User: My starting design is a nanobody against a STAS/SEC14 domain-containing protein from Bacteroidota. How does it sit?

Target: MSYSIEIDHVRKIVIHRHKGNIQRSELGDFWRELLAIKEFTERKYNLLTDYRKAKFSFSDEELEPVDTFLKSIKHIIDGKRNAVIVNDPDNYALTLLVGKESAKQVNFHVNLFSTEKAAFDYLM

Starting nanobody: QVQLVESGGALVQPGGSLRLSCAASGFTIKNLYLRWYRQAPGKEREWVAGMIDVFGSTSYEDSVKGRFTISRDDARNTVYLQMNSLKPEDTAVYYCNVLYEGNYWGQGTQVTVSS

Modelled complex:
């Protein structure tokens, strides 16, 4: 498995780290696992996503818009934050791949950072 | 009004196949989290299969992996469960579920695998 999920009960964060190529279906696998985690769905834990050692194997044009999916789970993600760590946080293609603009529509706050410290500071 | 209606459940012999359907009305299932559950007599409802099409992602409970396939037809607004190589242990009421600002369930369809 090219990603890991870890729960930090002290910071109240679900930590997702991906190493290697990211397949589109692995994003789906992650979301299904996340939606089974009560700390995220019921206990207001935020999300940290580390893609520094990862590379998307598909373009943003190959991913259908996530708007409908995110709206369907608004009751879970409303008010939550996802801090995404990438090597180039200003890369427009990455903002599309992580669904930053679609997330805004459902009050899900997705932001990109180049360091782990900045990402954790955002979630605190 | 939002409604899910399952159909296709039947009595089949071990090794047989069935295709279950779940027709949705009142909302569009495209790009939603779609699931199948089952409940055997006297047991709790258990997850069987799921899909999130926006990611091209499907997943299955270990005991059905390789035998069952979840799919959908957007034009008919319908979710399917193709069940092959059926075993007596697959006997249950099968329910479809859609996550759409909450959980929506169908009424269930009975599958009985018996010789």
């Amino acid at each position: 498995m090219s990603y890991s999920i870890e729960i930090d009960h002290v910071r109240k964060i679900v930590i997702h780290r991906h190493k290697g190529n990211i397949q589109r279906s692995e994003l789906g696998d992650f979301w299904r696992e996340l939606l089974a985690i009560k700390e995220f769905t019921e206990r207001k834990y935020n999300l940290l996503t580390d893609y520094r050692k990862a590379k998307f194997s598909f373009s943003d044009e190959e991913l259908e818009p996530v708007d409908t999916f995110l709206k369907s789970i608004k009751h879970i993600i409303d008010g939550k934050r996802n801090a995404v760590i990438v090597n180039d946080p200003d890369n427009y293609a990455l903002t599309l791949l992580v669904g930053k603009e679609s997330a805004k529509q459902v009050n899900f706050h997705v932001n990109l950072f180049s360091t782990e410290k900045a990402a954790f500071d955002y979630l605190m | 009004q939002v409604q899910l209606v399952e159909s296709g459940g039947a009595l089949v012999q071990p090794g047989g196949s069935l295709r279950l359907s779940c027709a949705a009305s009142g909302f569009t299932i495209k790009n939603l989290y779609l699931r199948w559950y089952r409940q055997a007599p006297g047991k709790e409802r258990e997850w069987v299969a799921g899909m999130i099409d926006v990611f091209g992602s499907t997943s299955y409970e270990d005991s059905v992996k390789g035998r069952f396939t979840i799919s959908r037809d957007d034009a008919r607004n319908t979710v399917y469960l193709q069940m092959n190589s059926l075993k007596p242990e697959d006997t249950a009421v099968y329910y479809c579920n859609v996550l759409y600002e909450g959980n929506y369930w169908g009424q269930g369809t009975q599958v009985t695998v018996s010789s």

Model: It lies against the target's helices. With each chain numbered sequentially, CDR2 residues I52, V54 and F55 gather around target F69, while binder S57 and S59 hydrogen-bond to target R32. CDR1 meets target R32, L35 and T68, and CDR3 reaches target S72 and I73. All structures and binding effects here are computed predictions, not laboratory measurements.

User: What does Y100→K/G102→F do in CDR3?

Model: Binder Y100 rests on target S72, and G102 grazes target H75. The variant is a far poorer predicted binder, with no reliable placement. Either the new charge or the bulk replacing glycine could be responsible.

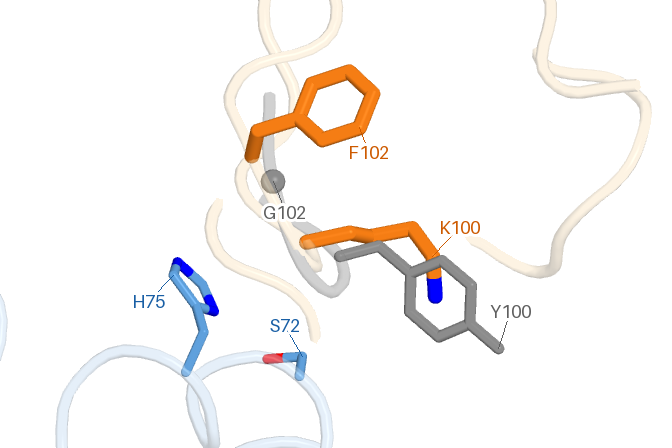
Y100→K/G102→F near target S72 and H75, with old side chains gray, new ones orange and target residues blue. Throughout, dashed lines are the polar contacts of just the one model drawn; the discussion ignores those that don't recur across predictions.

User: And K30→R/S59→T/L99→F?

Model: Binder K30 skims target T68, S59 bonds to target R32, and L99 contacts target I73. This is a much poorer predicted binder. Its position is uncertain, so contacts cannot single out a cause.

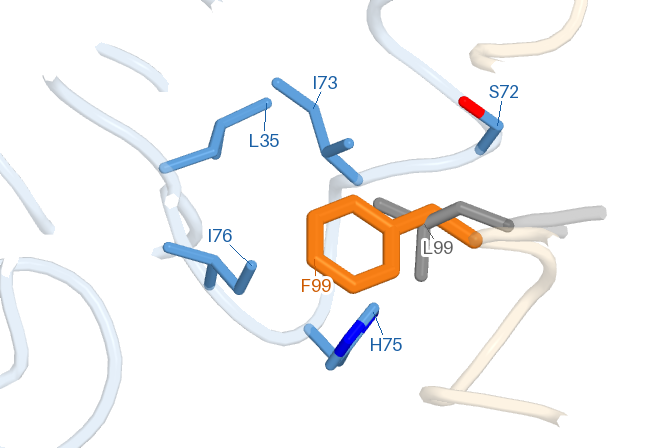
L99→F beside target L35, I73 and I76.

User: What about I52→T/S57→K/G102→P?

Model: Binder I52 meets target R32 and F69, S57 hydrogen-bonds to target D29 and R32, and G102 lies near target H75. The result is a far poorer predicted binder without a settled pose. Lysine may crowd the serine's site, though threonine or proline could also contribute.

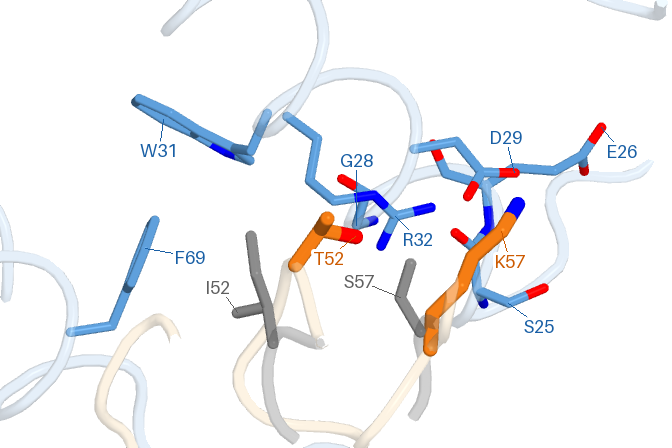
S57→K/I52→T overlaid on the starting pose, near target D29, R32 and F69.

User: How does V54→H/S59→T fare?

Model: Binder V54 sits against target E64, V66 and F69, and S59 bonds to target R32. It is a much poorer predicted binder and cannot be placed confidently. Histidine may fit valine's largely nonpolar site badly, but its effect is not isolated.

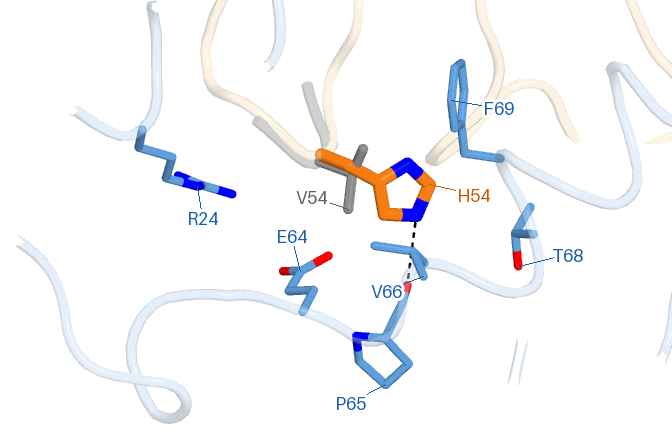
V54→H among target E64, V66 and F69.

User: What happens with I52→L/L99→M?

Model: Binder I52 touches target R32 and F69, and L99 touches target I73. This is a better predicted binder and becomes the current lead. Both new residues keep those partners. Binder V54 gains a backbone hydrogen bond to target R24, while Y100 loosens from target S72. Reshaping hydrophobic side chains may let the loops settle more comfortably.

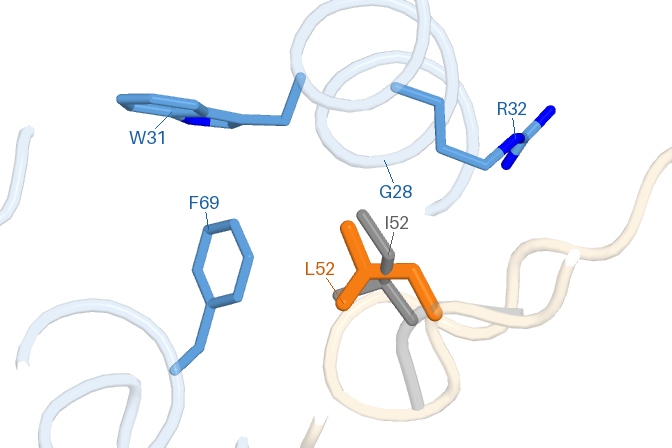
I52→L beside target G28, W31, R32 and F69.

User: From that lead, what about L52→F/G56→D?

Model: Binder L52 contacts target R32 and F69, while G56 brushes target R24 and S25. The pair gives a poorer predicted binder. F52 reaches target G28, W31 and F69, and D56 forms a salt bridge with target R24. However, binder V54 loses its backbone bond and its packing against target E64 and F69, which may outweigh those gains.

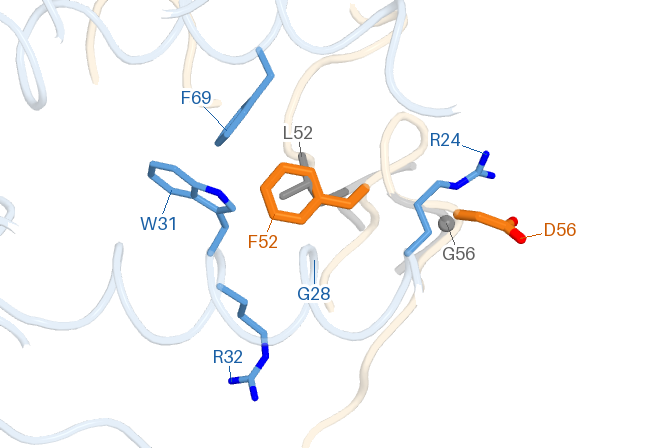
L52→F/G56→D with target R24, W31 and F69.

User: And L32→N/V54→A/G102→A?

Model: Binder L32 meets target T68, V54 engages target R24, E64, V66 and F69, and the G102 backbone bonds to target H75. A far poorer predicted binder results, with no dependable pose. Lost hydrophobic surface is one plausible cause.

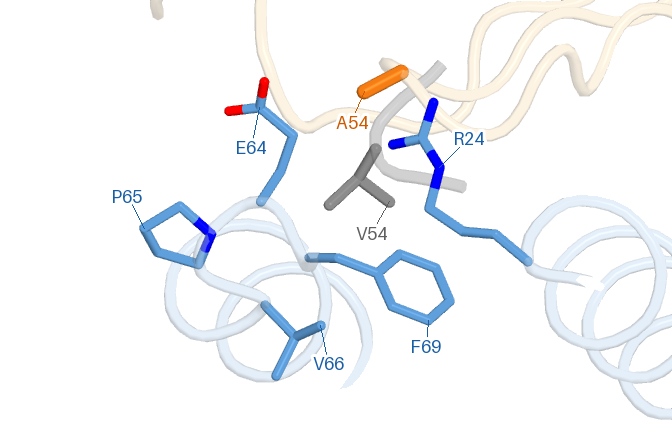
V54→A overlaid on the lead's pose, near target R24, V66 and F69.

User: What does S57→E/T58→D/S59→T do?

Model: Both binder serines hydrogen-bond to target R32, which T58 only grazes, and S57 also bonds to target D29. This variant is a much poorer predicted binder, and its placement is unresolved. Acids might seem suited to the arginine, but the nearby aspartate could repel them.

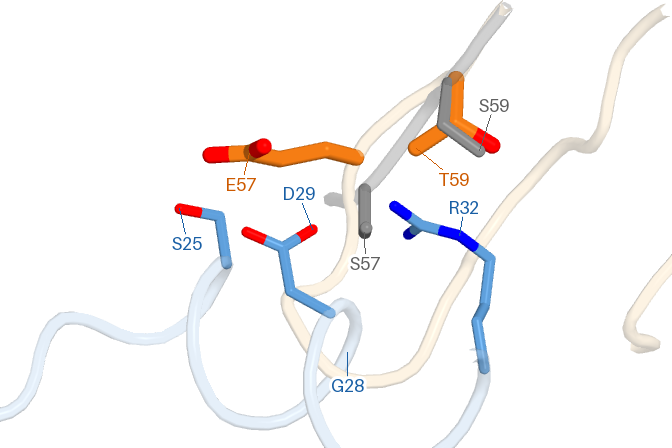
S57→E/S59→T overlaid on the lead's pose, near target D29 and R32.

User: How about G56→N/T58→I?

Model: Binder G56 lightly touches target R24 and S25, as T58 does target R32. It is a comparable predicted binder, so the current lead stays. N56 skims target S25, and I58 has no lasting contact. Their peripheral location probably explains the tolerance.

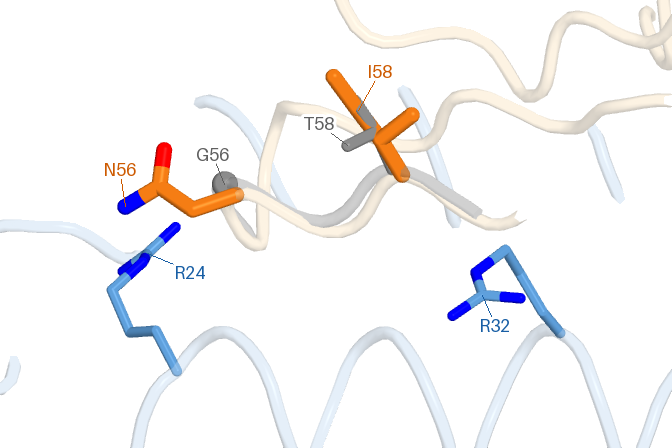
G56→N/T58→I near target R24 and R32.

User: What comes of F55→Y/M99→I?

Model: Binder F55 nestles among target L27, G28, W31, V66 and F69, with a backbone bond to target S25, and M99 contacts target I73. This is a poorer predicted binder. Y55 adds target L63 but loses the backbone bond, and I99 makes only glancing contacts. Either loss could matter.

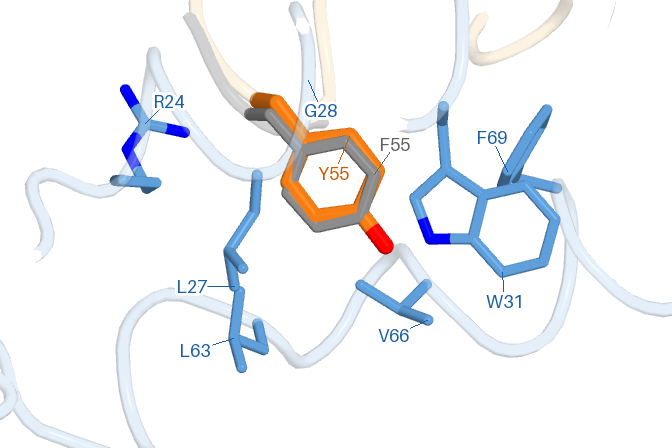
F55→Y among target L27, W31, L63 and F69.

User: And F55→S/S57→H/E101→M?

Model: Binder F55 fills that hydrophobic site, S57 bonds to target D29 and R32, and E101 pairs backbones with target S72. Together the substitutions make a far poorer predicted binder with no trustworthy pose. Removing the ring probably sacrifices packing, although the other changes may share the blame.

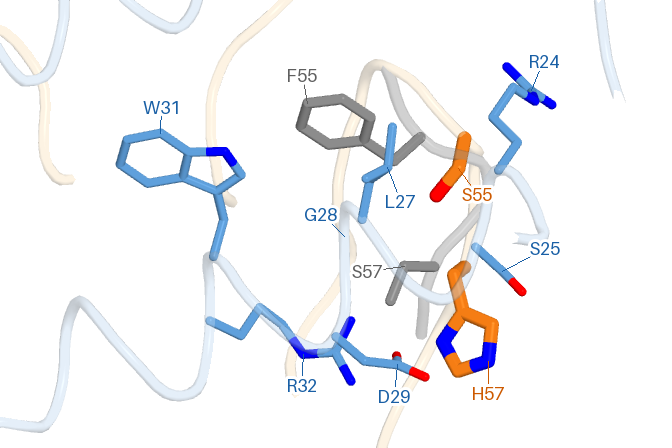
F55→S/S57→H overlaid on the lead's pose, near target D29, W31 and R32.

User: What about F55→Y/Y100→F?

Model: Binder F55 lies against target W31 and its neighbours, while Y100 hardly reaches target S72. The variant is a poorer predicted binder. Y55 keeps the backbone bond and adds target R24 and L63, and F100 stays marginal. These contacts do not explain the decline.

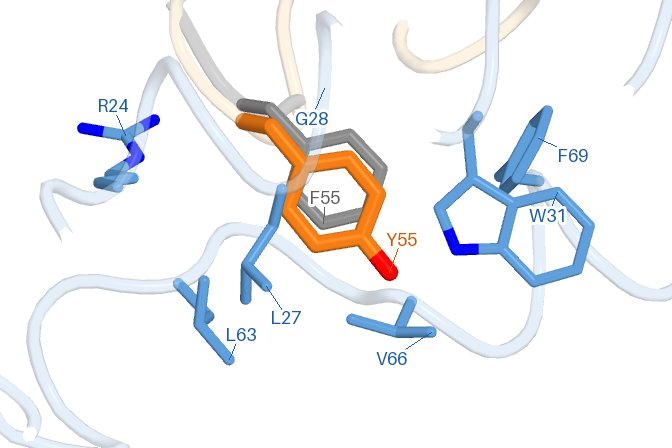
F55→Y with target R24, W31, L63 and V66.

User: How does S57→G/M99→L compare?

Model: Binder S57 touches target G28 and bonds to target D29 and R32, while M99 meets target I73. It is a poorer predicted binder. L99 contacts target L35, I73 and H75, but G57 offers only a backbone bond to target R32. The missing serine hydroxyl is a likely cost.

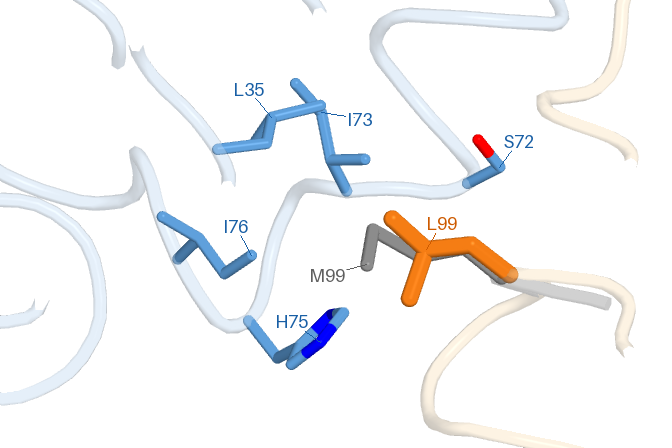
M99→L beside target L35, I73 and H75.

User: And S57→Y/E101→I?

Model: Binder S57 links target D29 and R32, and E101 bonds to the backbone of target S72. This yields a much poorer predicted binder whose pose is uncertain. Tyrosine may be too large so close to the helix, though isoleucine could also disturb CDR3.

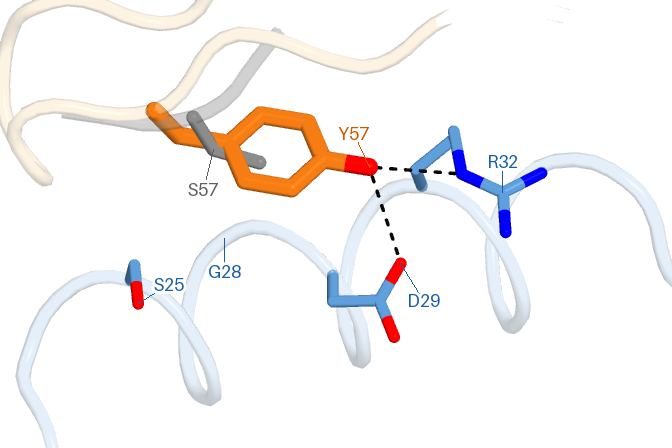
S57→Y near target S25, G28, D29 and R32.

User: What does F55→Y/T58→I/S59→G do?

Model: Binder F55 occupies the site by target W31, while T58 brushes target R32 and S59 bonds to it. The variant is a better predicted binder and becomes the current lead. Y55 retains the ring's contacts and hydrogen-bonds to target W31. I58 and G59 only skim target R32, but binder S57 gains a bond to the backbone of target D29. Since tyrosine also appears in poorer variants, its value may depend on context, perhaps on flexibility from glycine.

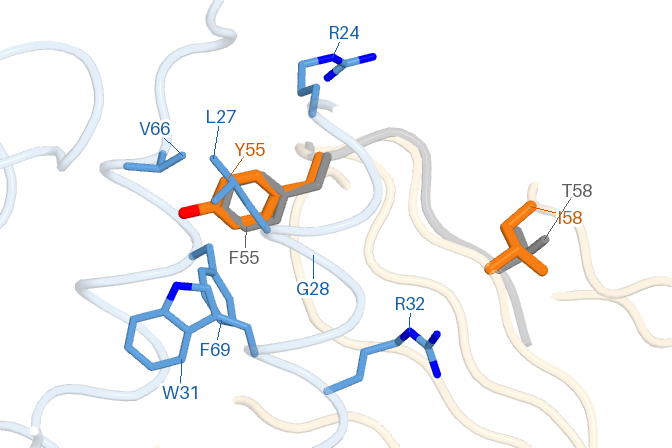
F55→Y/T58→I with target W31, R32 and F69.

User: From there, what about Y33→E/Y55→V?

Model: Binder Y33 leans on target R32 and L35, and Y55 spans the site around target W31. This is a far poorer predicted binder, lacking a reliable pose. Losing both rings probably strips away too much packing.

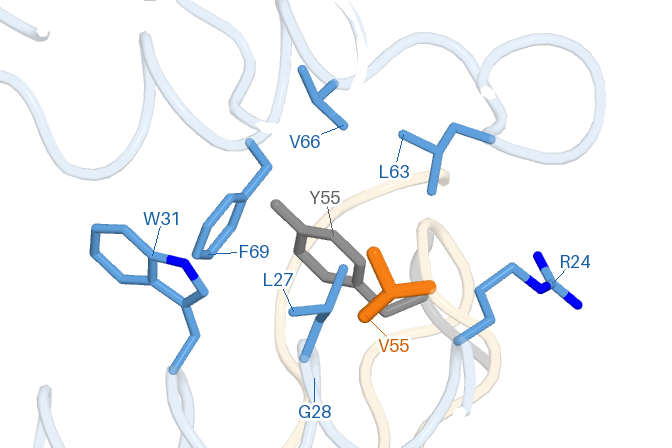
Y55→V among target L27, W31, V66 and F69.

User: And Y33→F/Y55→S?

Model: These replace the same binder tyrosines, by target L35 and W31 respectively. The outcome is a much poorer predicted binder with no clear placement. Keeping a ring at binder position 33 is not enough, which suggests that position 55 needs its own.

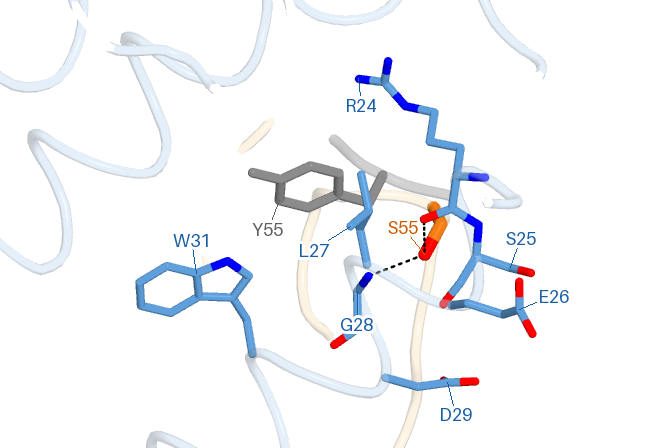
Y55→S near target S25, L27, G28 and W31.

User: How does L52→F/S57→F fare?

Model: Binder L52 contacts target R32 and F69, and S57 sits against target G28 while bonding to D29 and R32 there. It is a far poorer predicted binder, with its interface unresolved. Two added rings may overcrowd this helix face.

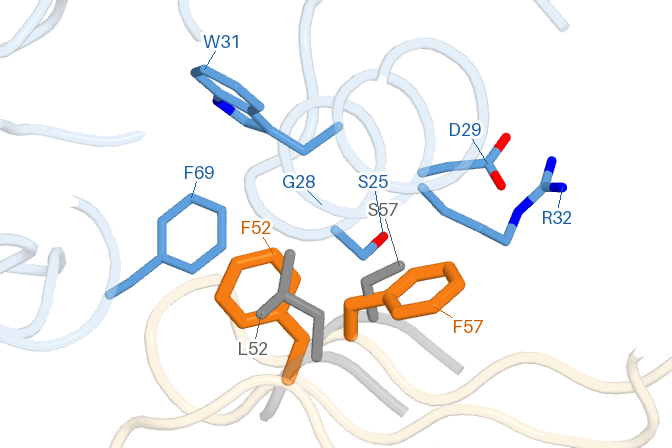
S57→F/L52→F overlaid on the lead's pose, near target G28, R32 and F69.

User: What happens with L32→I/G56→N?

Model: Binder L32 grazes target T68 and S72, as G56 does target R24 and S25. This is a better predicted binder and becomes the current lead. I32 now rests against target S72, while N56 remains peripheral. The added packing may explain the gain, although neither substitution appears alone.

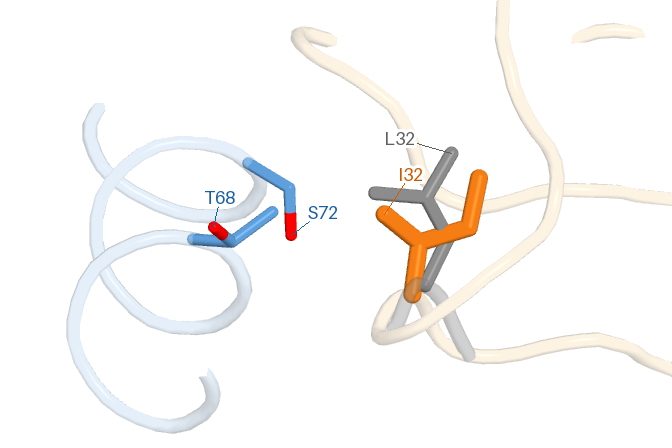
L32→I beside target T68 and S72.

User: Which design is best overall?

Model: The current lead, carrying L32→I/I52→L/F55→Y/G56→N/T58→I/S59→G/L99→M. It is a far better predicted binder than the start, with a confidently modelled interface.

Final nanobody: QVQLVESGGALVQPGGSLRLSCAASGFTIKNIYLRWYRQAPGKEREWVAGMLDVYNSIGYEDSVKGRFTISRDDARNTVYLQMNSLKPEDTAVYYCNVMYEGNYWGQGTQVTVSS

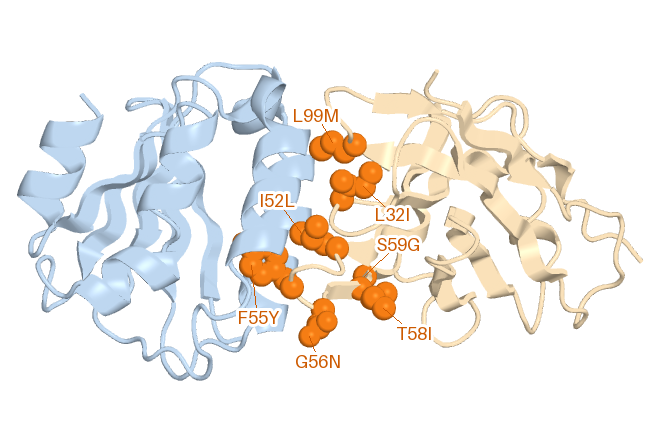
The final complex, with the target pale blue, the binder pale orange and side chains that differ from the start as orange spheres.

User: What does this target want from a binder?

Model: The predictions favor a hydrophobic CDR2 cluster around target W31, V66 and F69: leucine at binder position 52, valine at 54 and an aromatic ring at 55, with tyrosine favored alongside I58 and G59. Next to it, they favor the small, polar binder S57, which hydrogen-bonds to target D29 and R32.

At the flanks, the preferred design sets binder Y33 against target R32 and L35, I32 against target S72, and a flexible M99 among target L35, I73 and I76. Binder E101 contributes a backbone bond to target S72, while binder positions 56 and 58 tolerate some change.

The predictions disfavor variants that remove the ring at binder position 55, replace V54 or S57, or put phenylalanine at 52 or threonine at 59. Because the substitutions always come in groups, each of these preferences remains an inference.